Mutating a nanobody against a Bacillus DUF2187 protein

The target is a DUF2187 domain-containing protein from Bacillus: MQAKIGETIVFERDGMEITGIVIKKYERSILIEIVTVMGGDFPYDRTVVNHKKYRLCIDKNKWETFYV

The starting binder is a nanobody, numbered sequentially along its chain: QVQLVESGGGLVQAGGTLKLSCAASGSISSFIFMAWYRQAPGKQRELVASIVSNGRTNYADSVKGRFTISKDNAENTLYLRMNSLKPEDTAVYYCKAIEDPYYLDPSYWGQGTQVTVSS

The predicted pose of the binder on its target:
């Protein structure tokens, strides 16, 4: 299952939980605009995530509880 | 290089309406992401609304049903229509855009427009 452009995803990296909006798709990965970072400091606005490494974010309330 | 200029902010009473504009110096049709952010004094900047290349929109729950993001490719302008404004919407509102190439390419930001909602 692959996220579609405009969907929100969550993934873990280096002990952080990171959410973002899909802005571009590649064959094996997605480019996301980062919305929230929990559990650390991730100093980039965007990152690429392999399709096997993220989940769709179905809890829309996460926007209200996370800040960038 | 694209420049973004916000306008339409101001002082408005609670329950009022404002329409913000973000004029781009070039074509916006190739942008893969455009958005409005806001920052209130003493708070972190937060995403308010976004629109992606296929037209899909996303909203913060605090503004959902009250705010509408839209764009006009012919006028190279992004809009935020804000209805039913509350004092907690008081902030500087910023426009952000990402042109379509590689991750880590710079995003473009406007200088911001102040919105103040009085009770």
């Amino acid at each position: 299952m692959q996220a579609k452009i405009g969907e929100t995803i969550v993934f873990e990296r280096d002990g952080m939980e990171i959410t973002g909006i899909v802005i571009k798709k590649y064959e094996r990965s997605i480019l996301i605009e980062i919305v929230t970072v929990m559990g650390g400091d991730f100093p980039y606005d965007r990152t690429v995530v392999n399709h096997k490494k993220y989940r769709l974010c179905i809890d829309k309330n996460k926007w209200e509880t996370f800040y960038v | 290089q694209v420049q973004l200029v916000e306008s339409g902010g101001g002082l408005v009473q609670a329950g009022g309406t404002l329409k913000l504009s973000c004029a781009a110096s070039g074509s916006i049709s190739s942008f893969i992401f455009m958005a409005w952010y806001r920052q209130a004094p003493g708070k972190q900047r937060e995403l308010v609304a976004s629109i992606v290349s296929n037209g899909r929109t996303n909203y913060a729950d605090s503004v959902k049903g009250r705010f509408t993001i839209s764009k006009d490719n012919a006028e190279n302008t992004l809009y935020l229509r804000m209805n039913s404004l509350k004092p907690e919407d008081t902030a500087v509102y910023y426009c952000k855009a990402i042109e379509d190439p590689y991750y880590l390419d710079p995003s473009y930001w406007g200088q911001g427009t102040q919105v103040t909602v009085s009770s």

Every structure and outcome here comes from computation, and no affinity has been measured.

Is K96M predicted to raise affinity, lower it or leave it alone? Lower it, by a lot. The binder's Lys96, in CDR3, forms salt bridges with the target's Glu33 and Asp45, despite the like charge of Arg46 nearby. With methionine, the complex cannot be modelled reliably. Methionine is similar in length but neutral, so the missing charge is the likely problem.

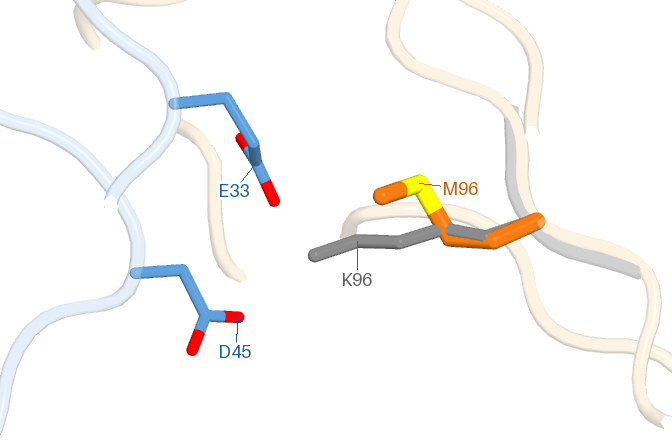
K96M, laid onto the earlier pose beside the target's Glu33 and Asp45, with the old side chain gray, the new one orange and target residues blue. These views use one predicted model apiece and draw its polar contacts as dashes; some don't hold up in repeat predictions, and the text doesn't count them.

Do D100E, Y103I and D105S, all in CDR3, cost us any binding? No, the prediction is a gain. Glu100 gives up the aspartate's salt bridge to the target's Lys24. Ile103 lets go of the target's Val48 but still rests on Leu31, and adds a hydrogen bond from its backbone to Arg46. Ser105 keeps its own backbone bond to Arg46. The added bond may help, though no single mutation can take the credit. This becomes the best design so far.

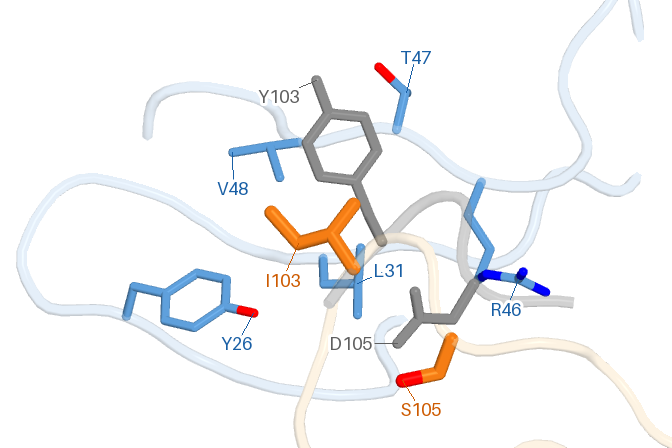
Y103I and D105S with the target's Leu31, Arg46 and Val48.

If you tried N58G, E100A and S105E on that design, what would you anticipate? A decline in predicted binding. In CDR2, Asn58 hydrogen-bonds to the target's Thr8 and the backbone of Gly6, and leans on Ile21. Glycine has no side chain and keeps none of this. Position 100 stays out of contact and 105 retains its backbone bond, making the lost asparagine the main suspect.

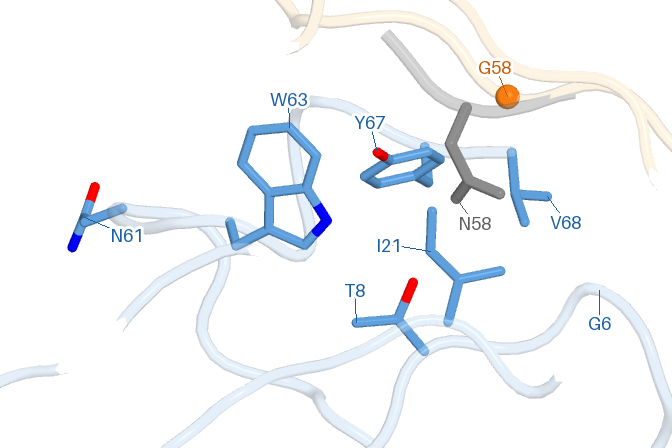
N58G with the target's Gly6, Thr8 and Ile21.

Does E99K disrupt association with the target? No, it is predicted to promote it. Neither glutamate nor lysine at this CDR3 position touches the target consistently, so the contacts offer no explanation. Reversing the charge might alter the loop's shape or its longer-range electrostatics. Lys99 joins the best design so far.

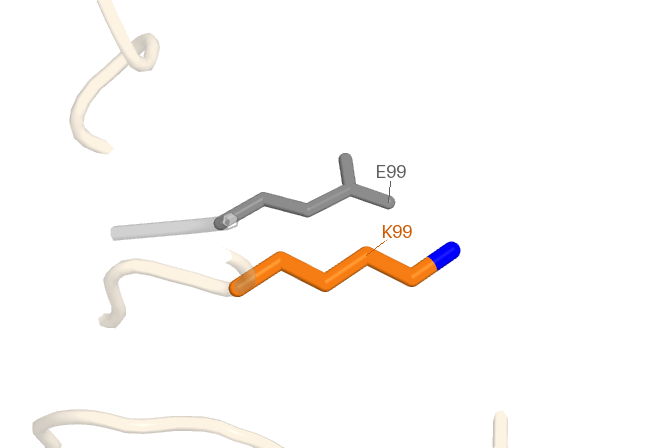
E99K, with no target residue close enough to draw.

Can you tell whether S50D, Y102V and S107L damage the interface? Yes, binding is expected to suffer badly. The binder's Ser50 only grazes the target's Ile21, and Tyr102 brushes Leu31 and Arg46, while Ser107 hydrogen-bonds to Arg46. The candidate has no dependable bound structure. Leucine cannot replace the serine's hydroxyl, and aspartate puts a charge beside a greasy residue, either of which could matter.

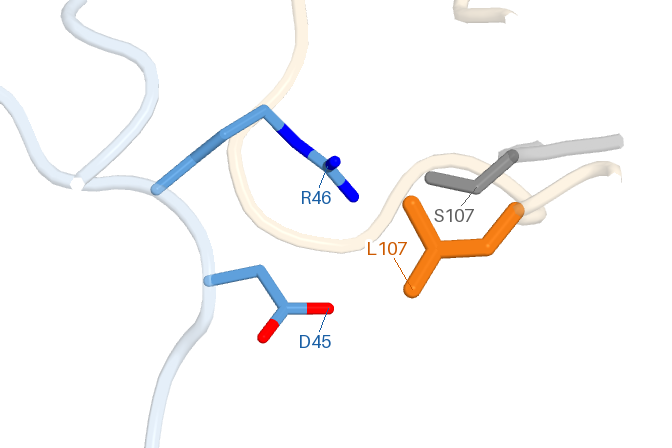
S107L with the target's Asp45 and Arg46.

How would you class V52S, I103R and S105K: enhancing, reducing or neutral? Strongly reducing for predicted affinity, and the binder's placement becomes uncertain. Val52, in CDR2, normally lies against the target's Ile5 and Gly6, and serine offers less nonpolar surface. Binder positions 103 and 105 both bond to the target's Arg46, so positive charges there may be repelled.

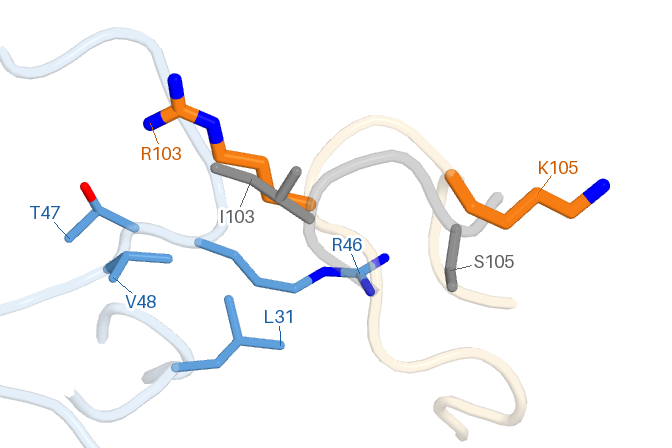
I103R and S105K with the target's Leu31, Arg46, Thr47 and Val48.

Is there a binding cost to F33Q, S50V and N54D? Yes, a heavy one in the model, which finds no convincing arrangement. Phe33, in CDR1, covers the target's Ile21, Ile23 and Glu33, and glutamine is a poor substitute for that broad ring. Valine adds bulk at 50, near the same Ile21. Aspartate at 54 lacks the amide with which asparagine may donate its hydrogen bond to the target's Ile5 backbone.

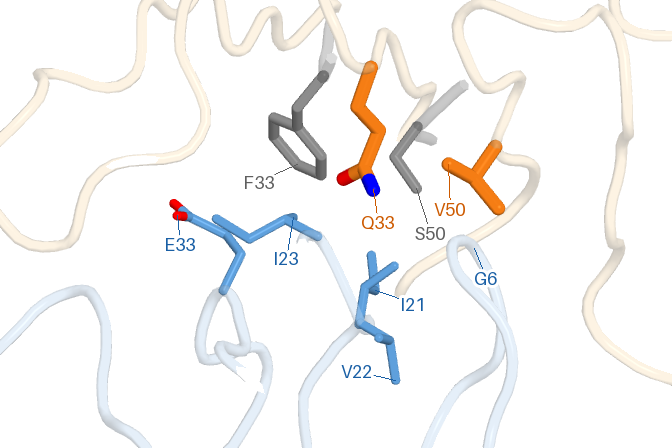
F33Q and S50V with the target's Ile21, Ile23 and Glu33.

What would you expect from F33R, P101I and S105N? A steep fall in predicted binding, with no trustworthy complex to inspect. Arginine puts a charge where the binder's ring meets the target's isoleucines. Isoleucine replaces Pro101, which sits against the target's Lys24 and constrains CDR3. Position 105 bonds through its backbone, so it seems the least likely culprit.

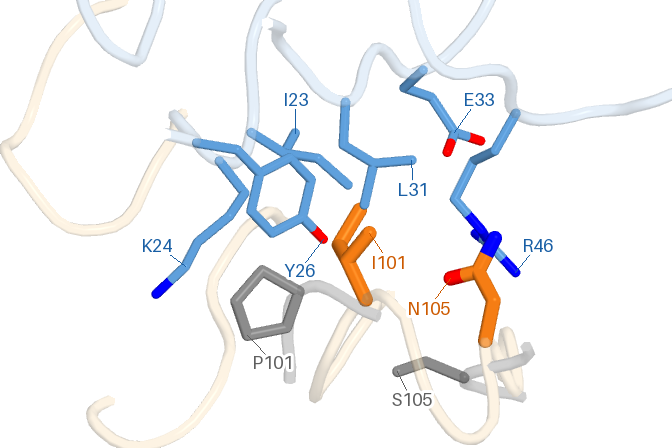
P101I and S105N, laid onto the earlier pose near the target's Lys24 and Arg46.

Do I32L, R56Y and K96R upset the association? Yes, severely, according to the prediction. Leu32 still meets the target's Ile23, while Tyr56 keeps Gly6 but loses Glu7. Arg96 pairs with the target's Asp45 as well as Glu33, but also comes close to the positive Arg46. Despite some new contacts elsewhere, the binder's Ile103 leaves Leu31 and Ser107 loses its bond to Arg46. The larger side chain at 96 may be unsettling CDR3.

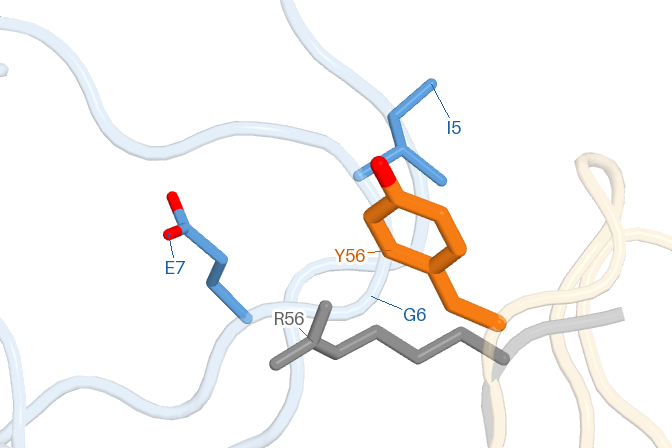
R56Y with the target's Ile5, Gly6 and Glu7.

Could you say whether P101A, I103E and L104G harm the interface? No, predicted binding holds about level. Ala101 still touches the target's Lys24, and position 104 has no lasting contact either way. Glu103 preserves the contacts with the target's Leu31 and Arg46, reaches Thr47 and Val48, and hydrogen-bonds to the Val48 backbone. The extra contacts bring no net gain, so the best design so far stands.

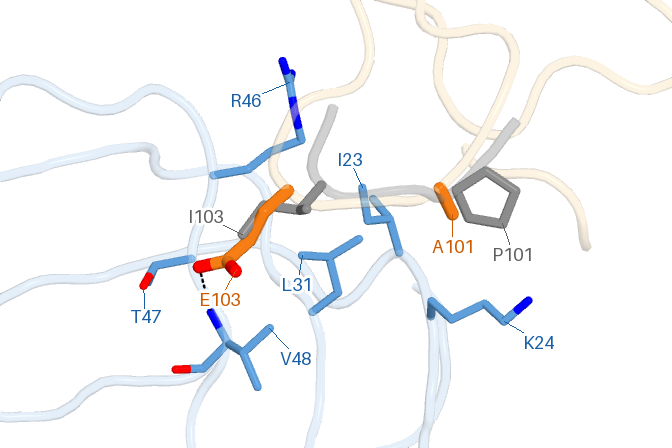
I103E and P101A with the target's Lys24, Leu31, Arg46, Thr47 and Val48.

Would you call V52T, Y102I and I103Y helpful, harmful or neutral for affinity? Harmful, as computed. Thr52, shaped much like valine, stays on the target's Ile5 and Gly6, and the binder's Arg56 even gains a salt bridge to Glu7. But Ile102 and Tyr103 both lose touch with the target, giving up Leu31 and the backbone bond to Arg46. Tyr103 does reach Leu31 in the starting design, so its fit probably depends on the surrounding loop.

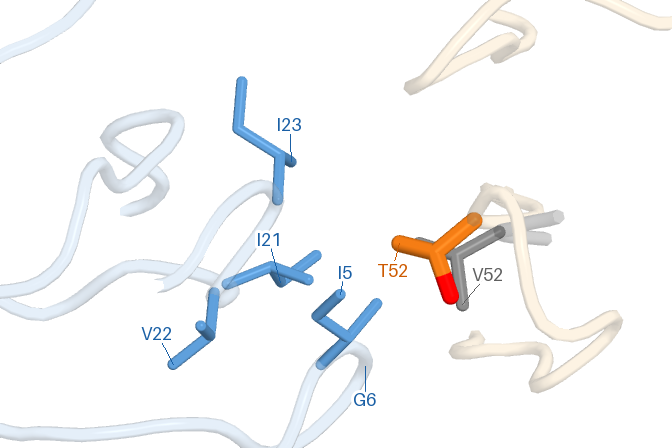
V52T with the target's Ile5 and Gly6.

Do we give up any binding with R56A, Y102F and S105T? Yes, predicted binding drops. Arg56 lies along the target's Gly6 and Glu7, whereas alanine only just reaches Ile5 and Gly6. CDR3 looks intact: Phe102 gains a backbone bond to the target's Arg46, Thr105 keeps one, and Ile103 picks up Thr47. That points toward the shortened side chain at 56.

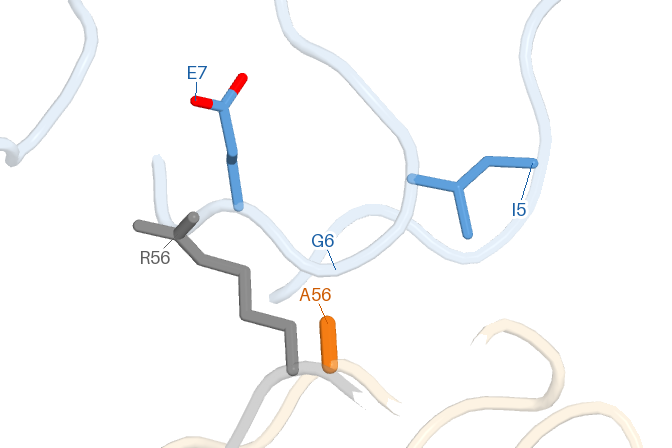
R56A with the target's Ile5, Gly6 and Glu7.

Suppose you made I32E, S53D and P101E: how would binding respond? With a large predicted decline. Glu32, in CDR1, keeps only a faint contact with the target's Ile23, Glu101 comes away from Lys24, and position 53 remains out of contact. The candidate trades nonpolar packing for acids that find no partners, which plausibly outweighs gains such as the binder's Lys96 pairing with Asp45.

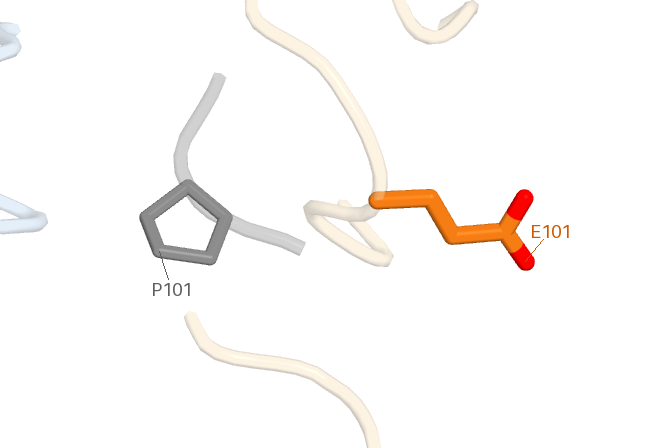
P101E, with the old binder laid onto the new pose and no target residue close enough to draw.

Is association disturbed by R56L, N58K and I98R? Yes, it is modelled as weaker. Leu56 loses the target's Glu7, and Lys58 keeps Ile21 but forfeits the hydrogen bonds to Gly6 and Thr8. In CDR3, Ile98 merely touches the target's Glu33, whereas Arg98 forms salt bridges with Glu33 and Asp45 while crowding Arg46. The binder's Ser105 and Ser107 lose their bonds to Arg46, and Ile103 shifts from Leu31 to Thr47. The new salt bridges apparently cannot make up for all that.

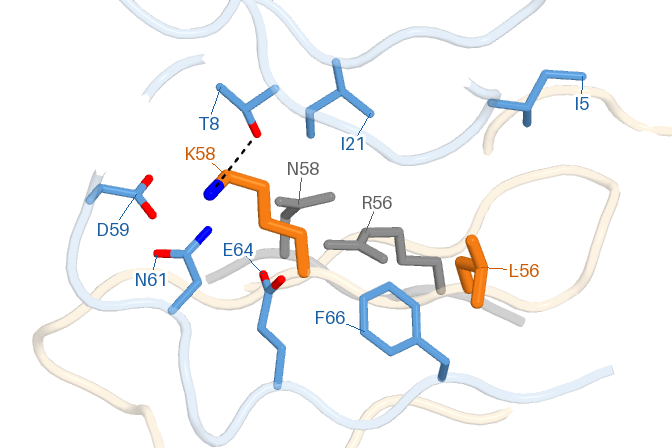
N58K and R56L with the target's Ile5, Thr8 and Ile21.

Can you judge whether F33V, Y102I and S105D hurt the interface? Yes, binding likely suffers greatly, and the prediction settles on no clear complex. Valine is nonpolar but probably too small to span the target's Ile21, Ile23 and Glu33 as Phe33 does. The other mutations alter CDR3 beside the target's Arg46, though the starting design accommodates Asp105. Every replacement of Phe33 has fared very poorly, albeit always alongside other mutations.

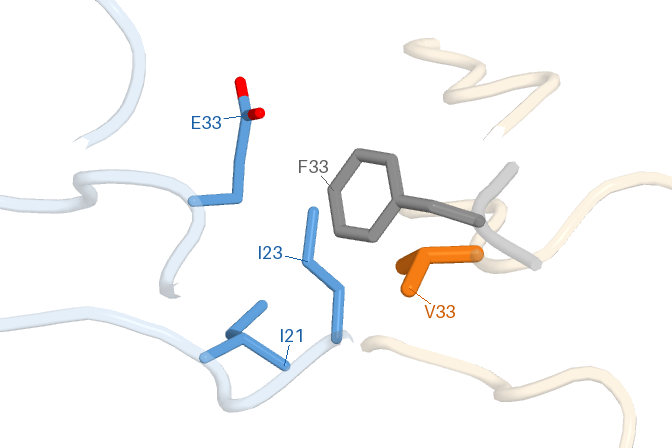
F33V with the target's Ile21, Ile23 and Glu33.

Does I32D alone count as enhancing, reducing or neutral? It reduces predicted affinity. The short, charged aspartate hardly reaches the target's Ile23, against which isoleucine packs, and it finds no charged partner. The effect seems to spread to CDR3, where Tyr102 gains a backbone bond to the target's Arg46 but Ile103 loses both Arg46 and Leu31.

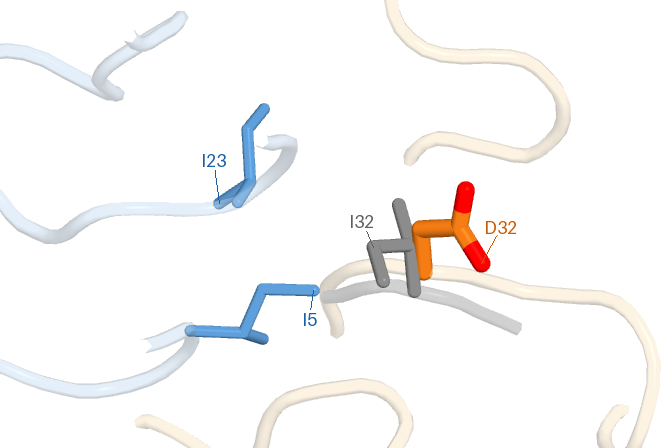
I32D with the target's Ile5 and Ile23.

Does I32D together with P101A and L104N cost us binding? No, predicted binding improves, and all three mutations are kept. Asp32 now forms a salt bridge with the target's Lys24, while Ala101 moves from Lys24 onto Ile23. Asn104 only skims the target's Arg46, but Tyr102 and Ser105 each add a hydrogen bond to it, and Ile103 gains Thr47. Positions 32 and 101 have in effect swapped partners. Since I32D hurts alone and P101A appears earlier in a neutral candidate, the benefit seems to depend on the combination.

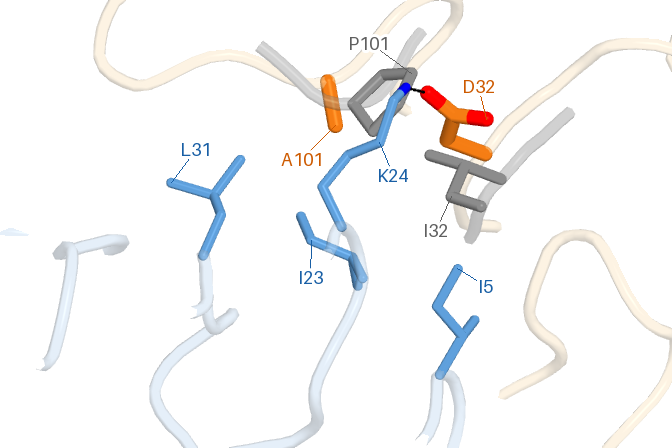
P101A and I32D with the target's Ile23 and Lys24.

That candidate is the best overall, with a confidently modelled interface and far better predicted binding than the start. It carries I32D, E99K, D100E, P101A, Y103I, L104N and D105S: QVQLVESGGGLVQAGGTLKLSCAASGSISSFDFMAWYRQAPGKQRELVASIVSNGRTNYADSVKGRFTISKDNAENTLYLRMNSLKPEDTAVYYCKAIKEAYINSPSYWGQGTQVTVSS

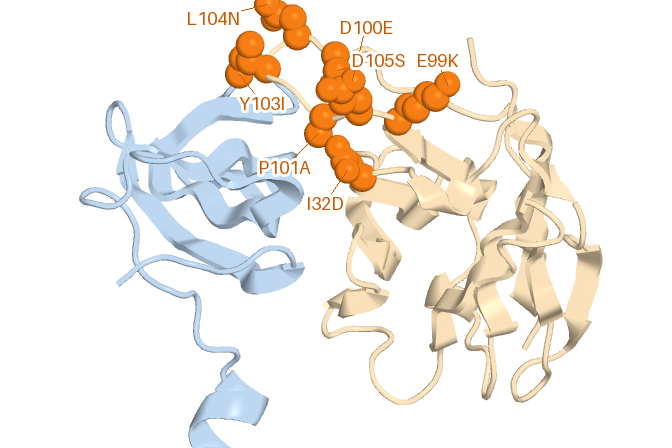
The final complex, with the target pale blue, the binder pale orange and the side chains that differ from the start as orange spheres.

So what does this target want? The predictions favor nonpolar cover for its Ile23, supplied by an aromatic ring at binder position 33 and a small alanine at 101. An aspartate at 32 is favored only where it can pair with the target's Lys24, as it does alongside Ala101 and Asn104. In CDR2, the preferred set is a compact, nonpolar Val52 on the target's Ile5 and Gly6, Asn54 and Asn58 for hydrogen bonds to the backbone and Thr8, and a long, positive Arg56 for Glu7.

In CDR3, the predictions favor lysine at 96 opposite the target's Glu33, and lysine over glutamate at 99 for reasons the contacts don't reveal. The loop should offer the target's Arg46 backbone bonds from 102, 103 and 105, plus serine hydroxyls at 105 and 107, while Ile103 rests on Leu31 and Thr47.

They argue against neutralizing position 96 and, less directly because the mutations come in groups, against removing the ring at 33, stripping the side chains at 56 or 58, adding positive charge near the target's Arg46, or trading packing for unpaired acids.